Designing a minibinder against a bacterial anti-sigma factor antagonist

The target was an anti-sigma factor antagonist from bacteria, or possibly one domain of it. Its site was mostly helical, with a hydrophobic patch bordered by several lysines and a loop arginine.

Target sequence: MAAGHRRVDIEEVSDVTIAKFIDKKILDEGNIQIIGTQLFGLVDEDGRKKIVLDFSNVEYLSSAALGKLITLDKKVKKAKGKLKLCSIRPDIYEVFAITRLNQLFDIAETQEAALEGF

Starting binder, 68 residues: DNEEILQIKMEAKSEEFYRAMLRLARELRVALTKNFREEGYDVVATLDTYMVGGIYIVDLVFRLRPRQ

Here is the predicted structure of the unmutated complex.
């Protein structure tokens, strides 16, 4: 089951890389590993320092996916870059707020707002 | 010494939220330990729970050492 690397749409705006999640439930274990590898590669392989993750299509976020996001944030910070999340629907954002993970991540309401803060 | 600390500290006011956060913390402990080992770290992860002033605390700490 080689799903390919099209779990996120990649766009470049100036020196910012925008990764938009394609799937509404990006979060079964196989897909999470593929997405994680692709996102980590933006830093490790491509040397991207300014990354925006767009969640506008995402309706469910598993603990494993959240683990990949935390790992990515650490990797980006270690590389002296900046990671922003955006367009997180309110019910998913509430999980970030209740767990205080909204203090770990830099979260913007929209993609435009995320781009402005680089 | 290249040890790095990642702390994820969660608070819950009710037993229901506490159980959900503890489940999340256990899952994150497993997932992040695996992720960081794949990224080349030696990992020690501790998960502590306690109550302060009627608030449940779930405190997950990773101690990470690059293997190179």
């Amino acid at each position: 089951m080689a799903a390919g690397h099209r779990r996120v749409d990649i766009e470049e705006v100036s020196d910012v890389t925008i990764a938009k999640f394609i799937d509404k439930k990006i979060l079964d274990e196989g897909n999470i590993q593929i997405i994680g590898t692709q996102l980590f590669g933006l830093v490790d392989e491509d040397g991207r320092k300014k990354i925006v993750l767009d969640f506008s299509n995402v309706e469910y976020l598993s603990s494993a996916a959240l683990g990949k996001l935390i790992t990515l944030d650490k990797k980006v910070k270690k590389a002296k870059g900046k990671l922003k999340l955006c367009s997180i629907r309110p019910d998913i954002y509430e999980v970030f707020a209740i767990t205080r993970l909204n203090q770990l991540f830099d979260i913007a309401e929209t993609q435009e707002a995320a781009l402005e803060g680089f | 010494d290249n040890e790095e600390i990642l702390q994820i500290k969660m608070e819950a006011k009710s037993e229901e939220f506490y159980r959900a956060m503890l489940r999340l913390a256990r899952e994150l402990r497993v997932a992040l330990t695996k992720n960081f080992r794949e990224e080349g770290y030696d990992v020690v992860a501790t998960l502590d729970t306690y109550m302060v002033g009627g608030i449940y605390i779930v405190d997950l700490v990773f101690r990470l050492r690059p293997r190179q």

The binder's first helix lay along the target from Ser63 to Lys75 and also reached Ile98. Its first strand met target Thr99 and Arg100, while side chains from three strands gathered around target Lys74 and Lys78. All structures and outcomes here are computed predictions, and none was tested at the bench. Each trial made one or more swaps in the best design so far, called the template, and was compared with it.

1. In the methionine 10 to glutamine variant, the binder's predicted hold on the target was weaker. Met10, on the first strand, packed against target Thr99, and glutamine did the same. Since the contact survived, the cost may have come from partly burying a polar amide where a hydrophobic side chain had been. The template kept Met10.

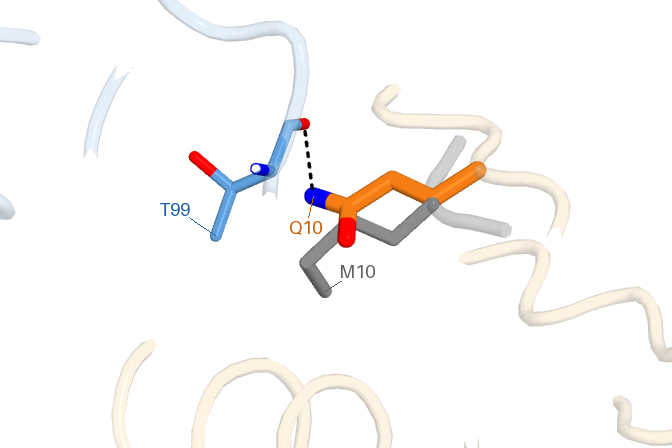
Methionine 10 to glutamine beside Thr99, with the old side chain in gray, the new one in orange and the target in blue. The close-ups each come from a single predicted structure, whose polar contacts are dashed; the text follows the consensus of the predictions, so the two can differ.

2. Swapping asparagine 35 to isoleucine gave a predicted loss of affinity. Asn35, on the first helix, hydrogen-bonded to target Lys68 and Thr71. Isoleucine still rested against both and reached Gly67, but its side chain could not form those bonds, which probably explained the loss. Packing also shifted elsewhere, around target Ser63, Ala64 and Ile70. The swap was dropped.

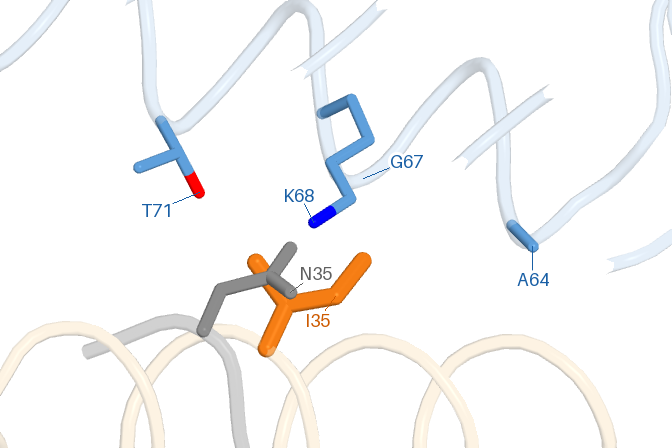
Asparagine 35 to isoleucine, with target Ala64, Gly67, Lys68 and Thr71.

3. In the model, glutamate 16 to alanine appeared to boost binding. This first-helix position had no lasting contact with the target before or after. Elsewhere, binder Tyr41 settled against target Lys74, and binder Leu28 lost touch with target Ile70. Alanine's strong helix preference may have helped the fold, but the contacts gave no clear explanation. This variant became the template.

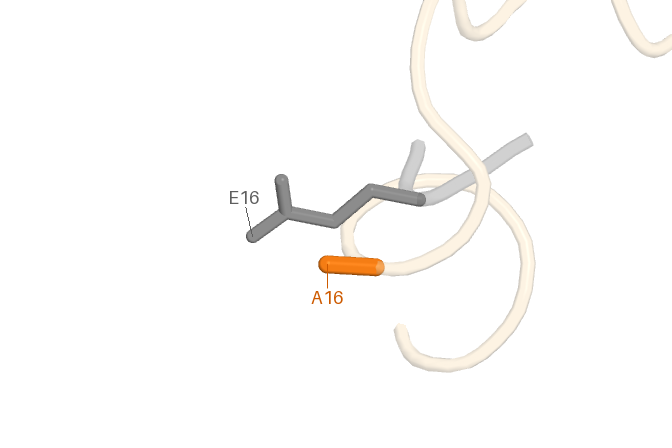
Glutamate 16 to alanine, with no target residue close enough to draw.

4. Leucine 32 to lysine, within the binder's first helix, was predicted to strongly disfavor binding. Leu32 had covered target Gly67 and Ile70, and with lysine the binder could no longer be placed reliably. A glycine leaves a hollow on a helix surface that a leucine can fill, whereas lysine would likely have buried an unpaired charge there. Leu32 stayed.

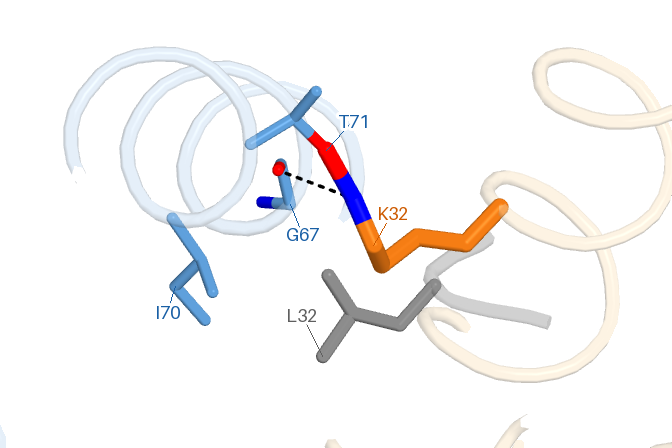
Leucine 32 to lysine, with target Gly67, Ile70 and Thr71.

5. Asparagine 35 to isoleucine came up again, now alongside Ala16, and the variant was expected to bind far more weakly than the template. Here Asn35 hydrogen-bonded to the backbone of target Gly67 as well as to Lys68 and Thr71. Isoleucine offered only packing, and a new contact between binder Glu39 and target Lys75 did not compensate. Losing the additional backbone bond may explain the larger penalty. Asn35 was retained.

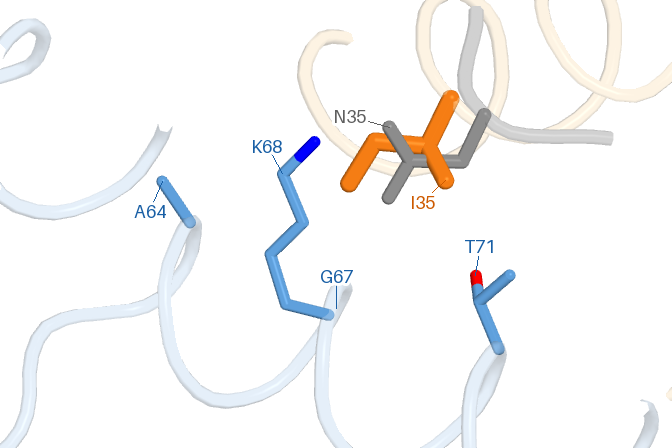
Asparagine 35 to isoleucine on the Ala16 template, with target Ala64, Gly67, Lys68 and Thr71.

6. In the isoleucine 8 to leucine variant, the modelled hold on the target was about the same. Ile8, on the first strand, leaned on target Thr99, while leucine only grazed Ile70 and Leu101. An isomer of equal size and similar hydrophobicity was apparently tolerated, but it brought no clear gain and the template kept Ile8.

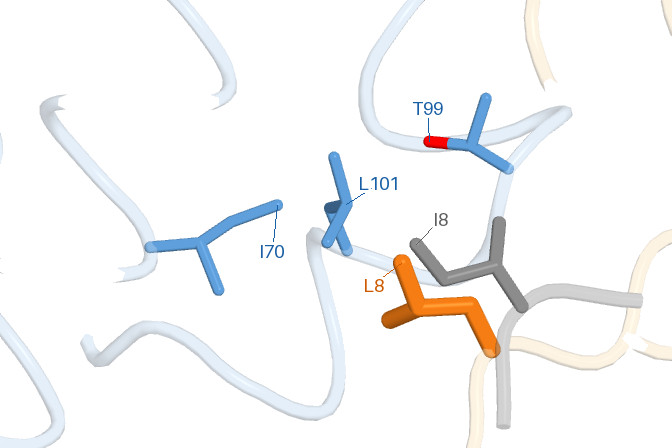
Isoleucine 8 to leucine, with target Ile70, Thr99 and Leu101.

7. Phenylalanine 36 to isoleucine led to a large loss of predicted affinity. From the first helix, Phe36 had lain against target Thr71 and Lys74, and the variant had no convincing bound arrangement. A broad ring can cover a threonine methyl and the hydrocarbon stem of a lysine, a span that the shorter, branched isoleucine probably could not match. The swap was discarded.

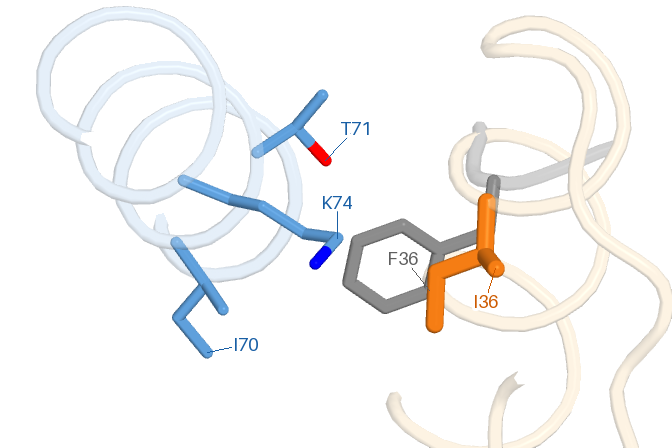
Phenylalanine 36 to isoleucine, with target Ile70, Thr71 and Lys74.

8. By the calculation, glutamate 15 to proline appeared to improve binding. Neither residue made steady contact with the target, so the interface did not explain the result. The position lay near the start of the first helix, where proline is often tolerated and may have stiffened the backbone in a useful shape. Pro15 joined Ala16 in the template.

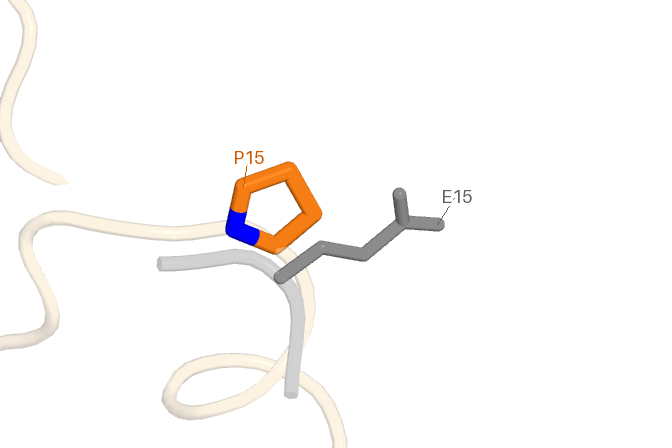
Glutamate 15 to proline, with no target residue near enough to be shown.

9. Tyrosine 41 to proline, on the binder's second strand, was computed to weigh heavily against binding. The tyrosine had packed against target Lys74, and proline kept no stable contact. Lys74 also lost its salt bridge to binder Glu4 and its packing with Leu64, engaging the Ile5 backbone and Leu6 instead. Besides removing the aromatic ring, proline may have distorted the strand, since it lacks a backbone NH. The template was unchanged.

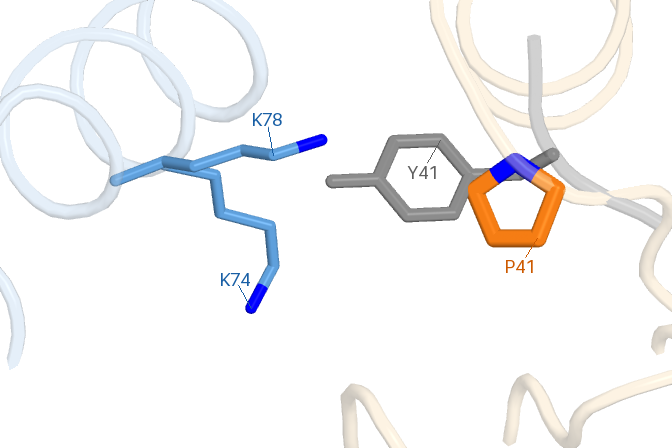
Tyrosine 41 to proline, with target Lys74 and Lys78.

10. The glutamate 27 to lysine variant was expected to bind more weakly than the template. Glu27, on the first helix, touched target Ser63 and hydrogen-bonded to it. Lysine kept the contact but lost the bond, which suggested that the serine was better served by an acceptor. Added positive charge may also have suited this lysine-rich site poorly. Glu27 stayed.

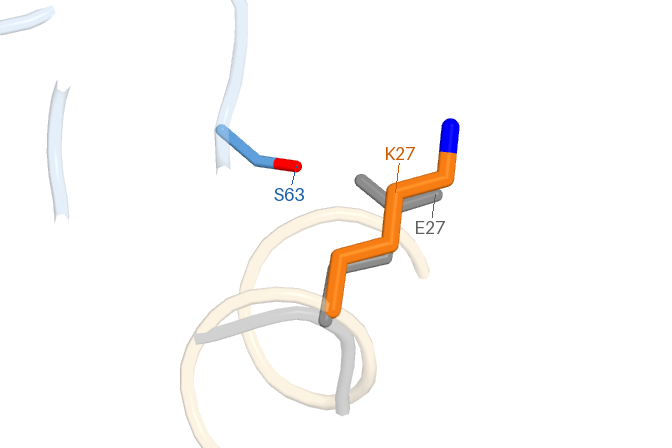
Glutamate 27 to lysine, next to target Ser63.

11. With isoleucine 8 to leucine and leucine 28 to arginine together, the binder's predicted hold was far weaker. In this template Ile8 only brushed target Ile70, Thr99 and Leu101, while Leu28 on the first helix sat against target Leu66. The variant gave no trustworthy complex. Because Leu8 alone had been roughly neutral on an earlier template, the likelier cause was arginine's charge entering a hydrophobic patch. Neither swap was kept.

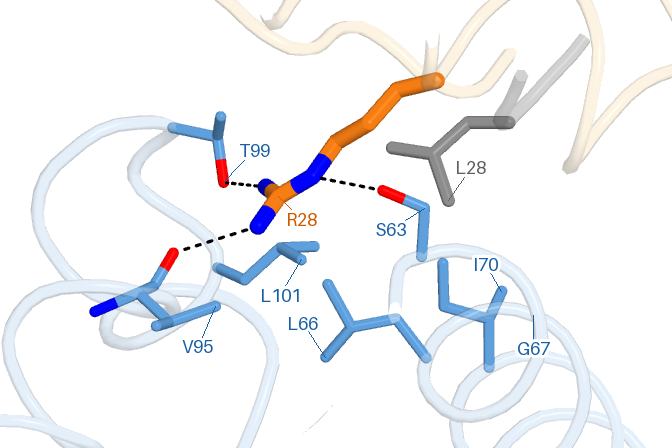
Leucine 28 to arginine, with target residues including Leu66, Ile70, Val95 and Leu101.

12. Isoleucine 8 to methionine produced a steep drop in predicted affinity. Methionine packed against target Thr99 and Leu101, which isoleucine had only skimmed, and binder Phe17 gained contact with target Ile98. These added contacts did not explain the outcome. Given that leucine had been tolerated, a longer, more flexible side chain may have fitted less comfortably. Ile8 remained.

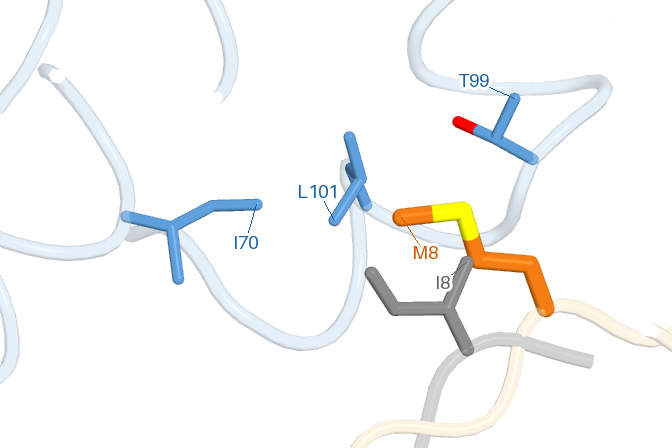
Isoleucine 8 to methionine, with target Ile70, Thr99 and Leu101.

13. In the model, asparagine 35 to aspartate plus tyrosine 41 to tryptophan appeared to strengthen binding. Asp35 stayed against target Lys68 and Thr71, trading the asparagine's hydrogen bonds for a salt bridge to Lys68. Trp41 lay on target Lys74 as tyrosine had, with a larger ring. Both changes made chemical sense next to lysines, but neither was tested alone, so the credit could not be divided. Both entered the template.

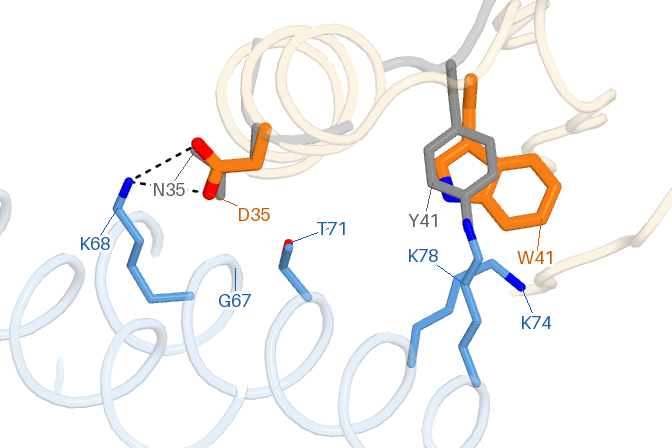
Asparagine 35 to aspartate and tyrosine 41 to tryptophan, with target Gly67, Lys68, Thr71, Lys74 and Lys78.

14. Methionine 21 to tyrosine, within the first helix, was predicted to favor binding. Both side chains rested on target Ile98, so no new partner accounted for the gain. The flat, more rigid ring may have covered the isoleucine better while giving up less freedom of movement. Tyr21 was carried forward.

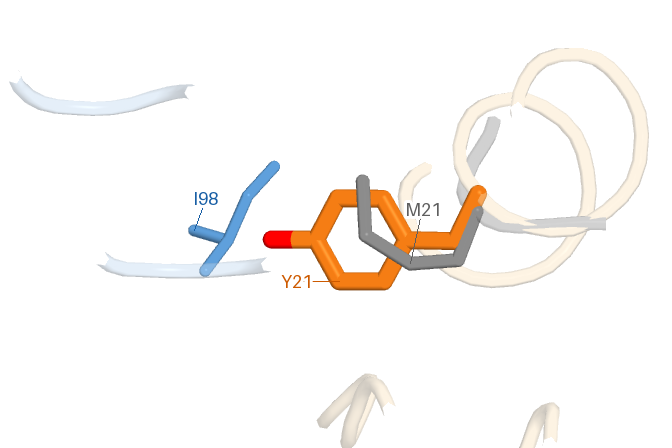
Methionine 21 to tyrosine, beside target Ile98.

15. The variant combining glutamate 27 to asparagine with leucine 28 to tryptophan was expected to bind much more weakly than the template. Asn27 lost the glutamate's contact with target Ser63. Trp28 kept target Leu66, added Ser63 and Thr99, and hydrogen-bonded to the Ser63 backbone. Elsewhere, binder Ile8 left Thr99, Asp35 traded packing on Lys68 for a hydrogen bond to Thr71, and Glu39 and Trp41 reached Lys78. The bulky indole may have shifted the binder, but its effect could not be separated from the loss of Glu27. Both swaps were dropped.

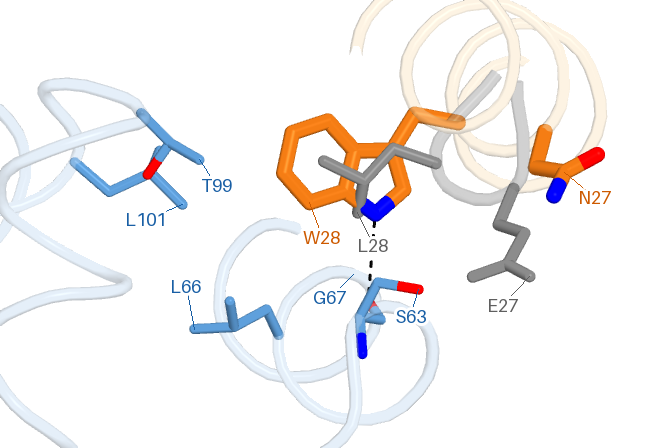
Leucine 28 to tryptophan and glutamate 27 to asparagine, with target Ser63, Leu66, Gly67, Thr99 and Leu101.

16. With leucine 28 to alanine and leucine 64 to alanine, the computed hold on the target was far weaker. Leu28 had met target Leu66, and Leu64, on the third strand, had flanked target Lys74. No dependable binding position emerged for the variant. Trimming both to methyl groups probably left gaps at the interface or within the binder, though the share of each was unknown. The template kept both leucines.

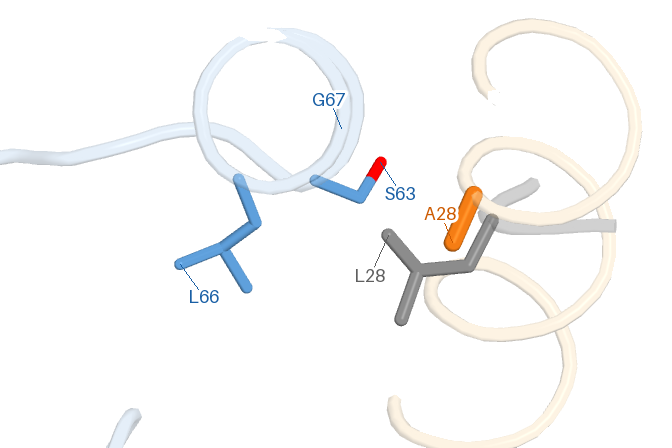
Leucine 28 to alanine, with target Ser63, Leu66 and Gly67.

The best design in the series was the variant from trial 14, which carried Pro15, Ala16, Tyr21, Asp35 and Trp41. It was predicted to bind far better than the starting binder, and its interface was modelled with confidence.

Final binder: DNEEILQIKMEAKSPAFYRAYLRLARELRVALTKDFREEGWDVVATLDTYMVGGIYIVDLVFRLRPRQ

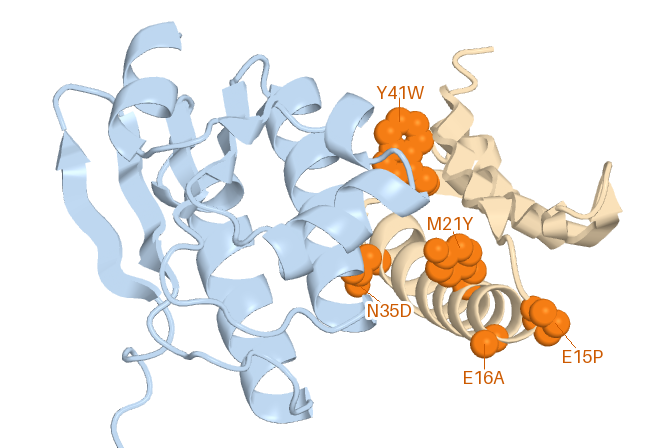
The whole final complex, with the target in pale blue, the binder in pale orange and the side chains that differ from the start as orange spheres.

Against this target, the predictions favored a helix with a well-fitted hydrophobic face: binder Tyr21 on target Ile98, Leu28 on Leu66, and Leu32 over Gly67 and Ile70. They also favored surrounding target Lys74 with aromatic rings at binder positions 36 and 41, accompanied by Leu64 and a salt bridge from Glu4. On the first strand, isoleucine or leucine suited position 8, and methionine did better than glutamine at 10.

Beside that face, the models preferred polar partners: Glu27 for target Ser63, and a side chain at 35 able to pair with target Lys68, with aspartate in the best design. Binder Glu11 and Glu39 formed salt bridges to target Arg100 and Lys75, though neither was varied. Away from the interface, proline at 15 and alanine at 16 were preferred to glutamate.

The predictions argued against positive charge at binder positions 27, 32 and probably 28, isoleucine at 35 or 36, methionine at 8, and proline at 41. Making Leu28 much larger or smaller also looked risky, although those swaps were only tried alongside others.